The target is a cupin from Thioflexithrix psekupsensis: MLLVKGNLFDTPSIPSASEHFEVLLQESGGQIERIISHHYASPPDFWYDSPQSEWVVLLRGQAALEFTDNTNTETILLNSGDYCRIAPRQRHRIAWTAENTLWLAVHFAESSPCD

The starting binder is a nanobody, numbered sequentially along its chain: QVQLQESGGGLVQAGGSLRLSCAASGNVFIIRVMGWYRQAPGKERELVASINSLGKRLYADSVKGRFTISRDNAKNTVYLQMNSLKPEDTAVYYCAASRDPESFSNPGSEEAYDYWGQGTQVTVSS

Backbone model:
Amino acid sequence: MLLVKGNLFDTPSIPSASEHFEVLLQESGGQIERIISHHYASPPDFWYDSPQSEWVVLLRGQAALEFTDNTNTETILLNSGDYCRIAPRQRHRIAWTAENTLWLAVHFAESSPCD
Amino acid sequence: QVQLQESGGGLVQAGGSLRLSCAASGNVFIIRVMGWYRQAPGKERELVASINSLGKRLYADSVKGRFTISRDNAKNTVYLQMNSLKPEDTAVYYCAASRDPESFSNPGSEEAYDYWGQGTQVTVSS
Repeated sequence: MLLVKGNLFDTPSIPSASEHFEVLLQESGGQIERIISHHYASPPDFWYDSPQSEWVVLLRGQAALEFTDNTNTETILLNSGDYCRIAPRQRHRIAWTAENTLWLAVHFAESSPCD
Repeated sequence: QVQLQESGGGLVQAGGSLRLSCAASGNVFIIRVMGWYRQAPGKERELVASINSLGKRLYADSVKGRFTISRDNAKNTVYLQMNSLKPEDTAVYYCAASRDPESFSNPGSEEAYDYWGQGTQVTVSS
């Protein structure tokens, strides 16, 4: 029996103002990734948008996420242990992160091929 | 080692739609990020949308809600569906690809992308 064990807190060093993405698991039902953000903000005037729903937890550090729709923008502060759900097609961006911020993100496959 | 070929550009009236395609060929397995840039006359080339190997998508604020980037992995093709087109969207649209996954987080520099198509003209008349 081959067992695979890892530790999310064993992180590589990365440059300031950058992010590092690592896929930890990819299956037909979704993906799990580790994200490391070091004093990072999304590029000005850019937004993330994905057809997959996402659950993300901040394991270390601090961050602020901005969410937007056609009319409003909201900012949510996340501390260690905080999580949020990002709905499919929910536009969002990173307003800022602290140094050495560690995230775990789970992406779910689209639920139905119909419509 | 990677070639990008755009298609789908043309002339359209304001409010109309176009769908751009970018077919990648060659050693496509090294591509980690693909995106669409555009360059209007007299302006700098700017990122419109990008997609990474995880399927995350990034859009410029000027096109959010109107443009959708998507990918067909079986065909190694990336699409840009452009709806509700405005005269301000008139530009040459370029497909670009990068071997570096971190280019997704830092898309503002053209130097972040390794491979470029020849461009396709989109003209939106009023």

All structures here were computed, and every verdict on binding comes from a prediction, not a measurement.

The first variant combined L58I, E102H and S105F. In the binder's CDR2, L58 lay against the target's F46, W47 and Y48. In CDR3, E102 hydrogen-bonded to target H20, and S105 to target E19 and Y40. With these swaps, the binder was predicted to grip far more loosely than the starting design. No reliable pose emerged, and no single swap could be blamed.

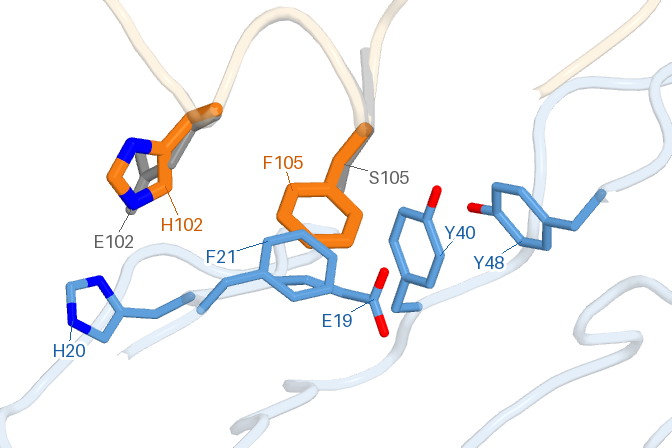
S105F and E102H overlaid on the earlier pose near target E19, H20, F21 and Y40, with old side chains gray, new ones orange and target residues blue. Dashes in these pictures mark polar contacts in a single prediction; the text follows the consensus of the predictions, so the two can differ.

Next came L58I alone, at the leucine resting on the target's aromatic F46, W47 and Y48. There was reason to expect weaker binding than at the start, and the binder could not be placed with confidence. Isoleucine is just as greasy but branches closer to the backbone, so shape may have been the problem.

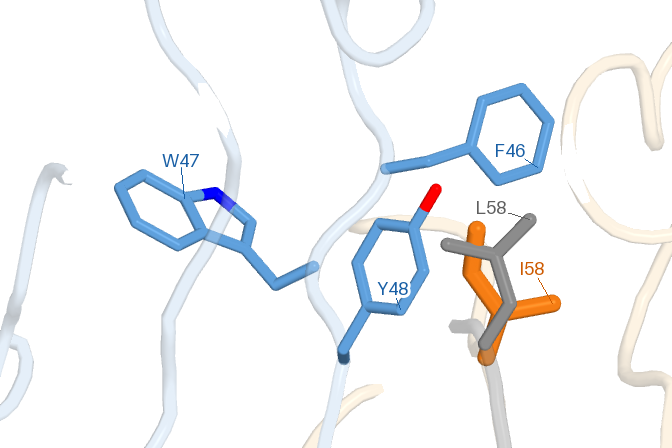
L58I beside target F46, W47 and Y48.

L54Q, G55T and L58F all fell in CDR2. L54 touched target V23 and made a backbone hydrogen bond to Q31, G55 grazed target S50, and L58 sat on the aromatic patch. The model suggested far lower affinity than before. Added bulk may have crowded the loop, but without a dependable pose that remained a guess.

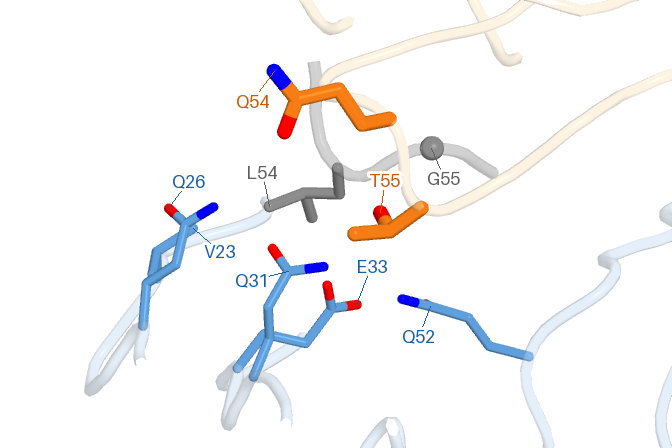
L54Q and G55T overlaid on the earlier pose near target V23, Q31, E33 and Q52.

N106G removed a CDR3 side chain that only brushed target A17 and Y40. This binder was predicted to hold on far more loosely than the starting design, with no clear pose. Such light contacts did not explain the drop, though glycine may have made the loop too flexible.

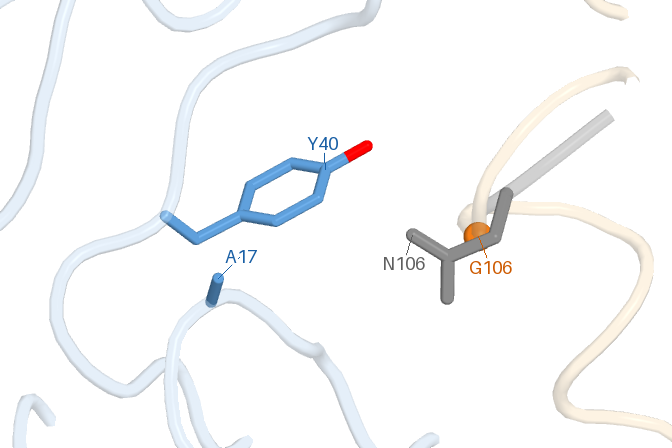
N106G near target A17 and Y40.

Another variant joined L58D, N106K and P107V. Besides L58 on the aromatic patch and the lightly touching N106, it changed a CDR3 proline that rested on target P43. Binding was expected to be far weaker, and the pose was again uncertain. Putting a charge against aromatic rings and freeing a proline's backbone were both plausible costs.

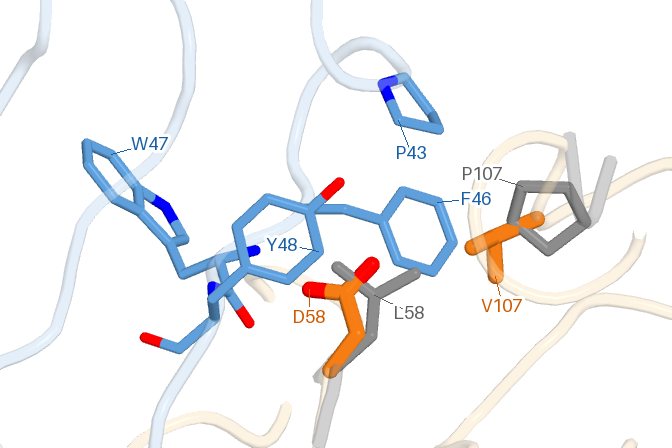
L58D and P107V overlaid on the earlier pose near target P43, F46, W47 and Y48.

L58S, Y59G and E102R altered the aromatic contact at L58, the E102 bond to target H20, and Y59, which paired backbones with target W47 and leaned on D49. Modelled affinity fell far below that of the starting design, which remained the working design. No trustworthy pose formed. Glycine might have loosened the backbone pairing, and arginine reversed a charge, but the effects could not be separated.

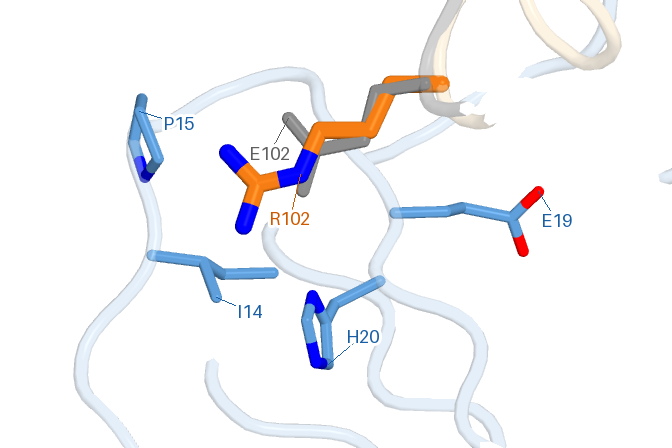
E102R overlaid on the earlier pose near target I14, P15, E19 and H20.

N52R in CDR2 came with S103T and G108F in CDR3. None of the old residues had a lasting contact with the target. Once swapped, the binder was predicted to grip far more tightly, and it became the working design.

R52 lay against target F21 and formed a salt bridge with E33, while F108 settled on target P43 and F46. T103 made no consistent contact. The binder's K56 traded target E33 for a salt bridge with target E54 and a contact with Y48, and the binder's L54 left V23 to rest on Q31. Pairing the target's acids and covering more of its nonpolar surface probably helped, though the credit belonged to the group.

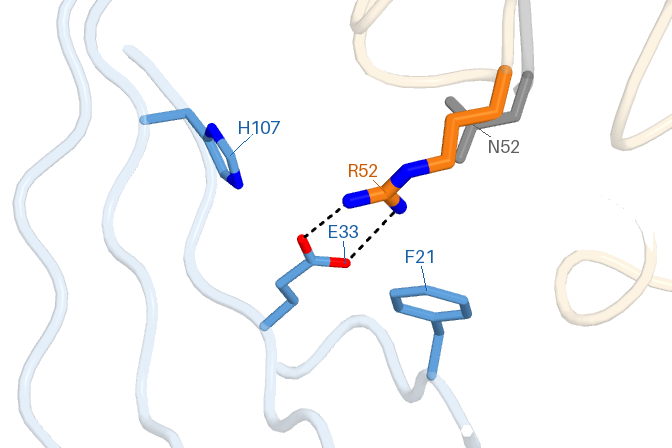
N52R near target F21, E33 and H107.

S105M replaced a serine that nestled against target E19 and Y40, bonding to E19 with its hydroxyl and to Y40 with its backbone. Binding was expected to be far weaker than in the working design. Methionine kept the backbone bond and reached target F21, but could not replace the hydroxyl bond. The binder's E102 and N106 also lost bonds to the target's backbone, suggesting that the longer side chain unsettled the loop.

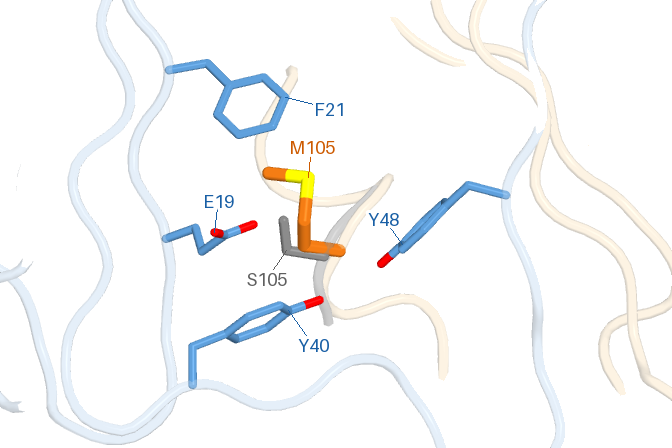
S105M among target E19, F21, Y40 and Y48.

P107L changed the proline resting on target P43. The model suggested that this lowered affinity. The pose shifted, with leucine touching target F21 instead. The binder's E102 lost its bond to target H20, and its D61 came close to the similarly charged target D45. Proline's rigid ring may have been holding CDR3 in position.

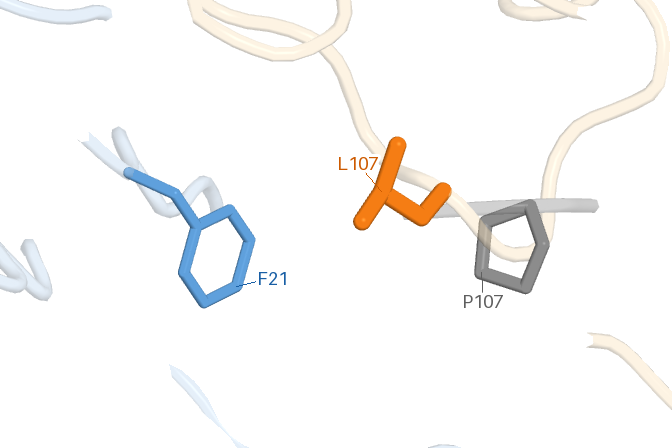
P107L near target F21, with the old binder overlaid on the new pose.

R32K, L58A and E102D spanned all three CDRs. R32 had no regular target contact, L58 covered the aromatic patch, and E102 bonded to target H20 and the backbone of F21. The resulting binder was predicted to grip more tightly and became the working design.

K32 still made no steady contact. A58 touched target F46 and Y48 but not W47, and D102 kept the glutamate's bonds with a shorter side chain. The binder's R57 gained a backbone bond to target S50, and its S105 reached target F21. Smaller residues may have let the surfaces settle together. No swap was isolated, but position 58 evidently did not require a large side chain in this setting.

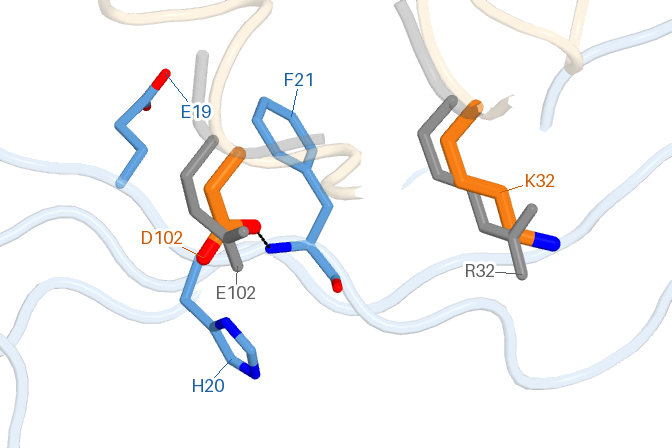
E102D and R32K, with target E19, H20 and F21.

G55S added a side chain where the binder only skimmed target S50 and Q52. There was reason to expect weaker binding than in the working design. Serine made a backbone bond to target S50 and touched H107, but the binder's neighboring L54 moved from target V23 and Q31 to Q26. The loop may have needed glycine's backbone freedom to seat that neighbor.

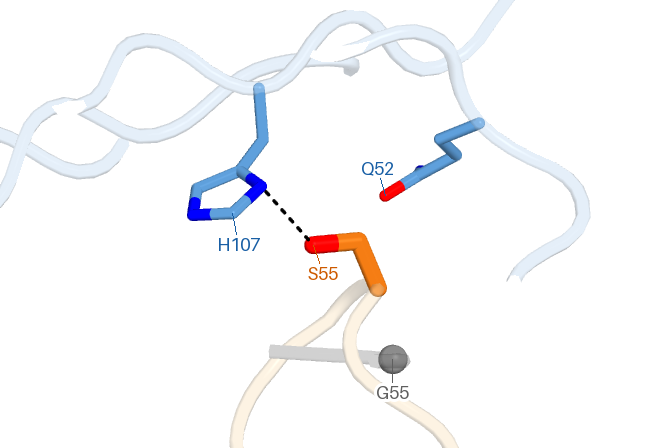
G55S near target Q52 and H107.

R57W replaced a CDR2 arginine that lay on target P51 and used its backbone to bond with D49 and S50. Predicted affinity ended up lower than before. Tryptophan kept the backbone pairing with D49 and leaned on that residue, but gave up S50 and P51. The binder's L54 also lost its backbone bond to target Q52. A broad, stiff ring probably followed this target loop less well than arginine's flexible chain.

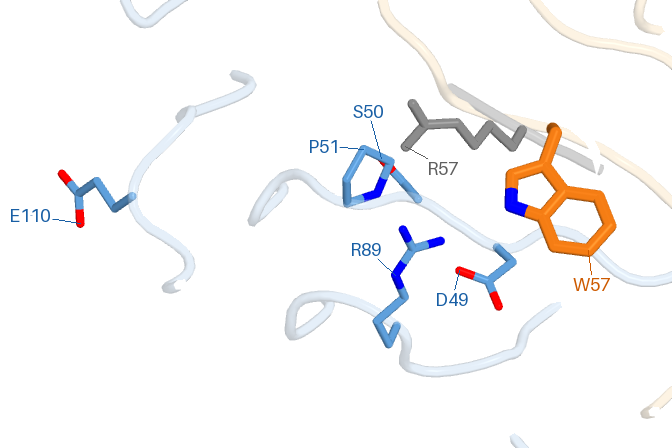
R57W near target D49, S50, P51 and R89.

G55Q, D102Y and P107A came together. G55 skimmed target S50 and Q52, D102 bonded to target H20 and F21, and P107 now rested on both P43 and F46 of the target. The modelled grip was far looser than the working design's. Q55 touched target P51, Y102 lay on S18 and E19 without the aspartate's bonds, and A107 scarcely reached the proline's partners. Both CDR3 losses could have contributed.

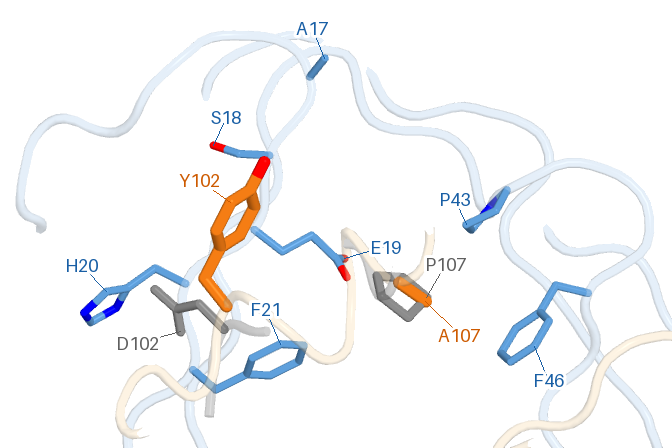
D102Y and P107A near target S18, E19, H20, F21, P43 and F46.

L54I reshaped the binder side chain touching target V23 and Q31, at a position whose backbone bonded to target Q52. Binding was expected to be stronger, and this variant became the working design. Isoleucine kept the Q31 contact and the Q52 bond while exchanging V23 for H107, and the binder's K64 left target R91. The earlier branch may have fitted better between Q31 and H107, though the contacts alone did not settle why.

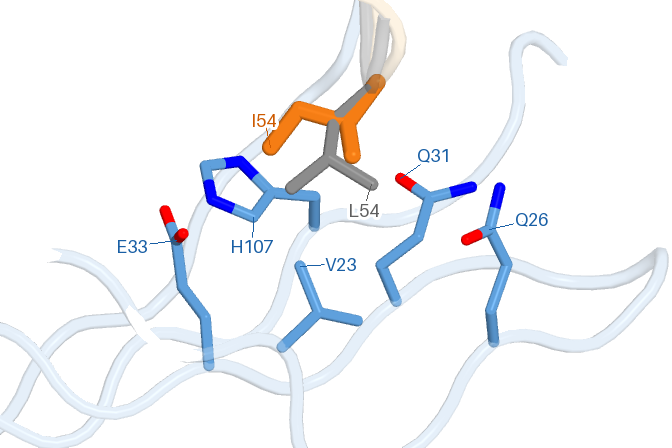
L54I among target V23, Q31, E33 and H107.

I54F, R57T and S105A changed the isoleucine on target Q31 and H107, the arginine along target D49, S50 and P51, and the serine bonded to target E19. The model suggested that they left affinity lower than before. F54 kept the same partners. T57 held D49 and bonded to target R89 but lost S50 and P51, and A105 lost the hydroxyl bond to E19. The binder's D61 also lost its bond to target W47, while D61 and K64 approached like charges on the target, D45 and R91. Any of these could have mattered.

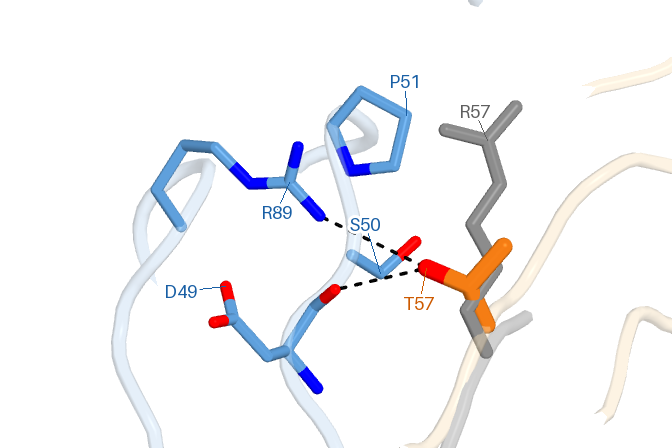
R57T near target D49, S50, P51 and R89.

The best design overall was the L54I variant, carrying R32K, N52R, L54I, L58A, E102D, S103T and G108F. It had a confidently modelled interface and was predicted to bind far better than the start.

Its sequence: QVQLQESGGGLVQAGGSLRLSCAASGNVFIIKVMGWYRQAPGKERELVASIRSIGKRAYADSVKGRFTISRDNAKNTVYLQMNSLKPEDTAVYYCAASRDPDTFSNPFSEEAYDYWGQGTQVTVSS

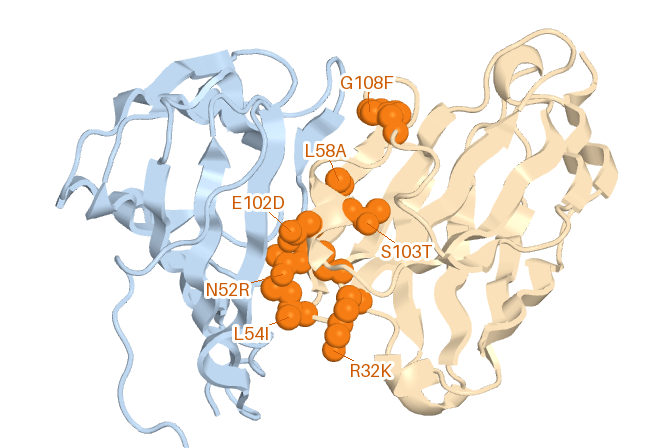
The final complex, with the target pale blue, the binder pale orange and side chains that differ from the start as orange spheres.

The predictions favor a binder that pairs its backbone with the target's, through binder positions 57, 59 and 61 against target D49, W47 and D45. Around that pairing, they favor positive residues at binder 52 and 56 for target E33 and E54, isoleucine at 54, glycine at 55 and arginine at 57. Alanine suited 58, at least alongside its companion swaps.

The target's F21, P43, F46 and Y48 offer nonpolar surface, best covered here by the binder's F104, P107 and F108, with framework L47 and A60 also on F46. At the polar edge, the predictions favor an acid at binder 102 for target H20 and serine at 105 for target E19. They argue against adding a side chain at 55, putting tryptophan at 57, giving up the hydroxyl at 105, or risking CDR3's shape by replacing N106 or P107.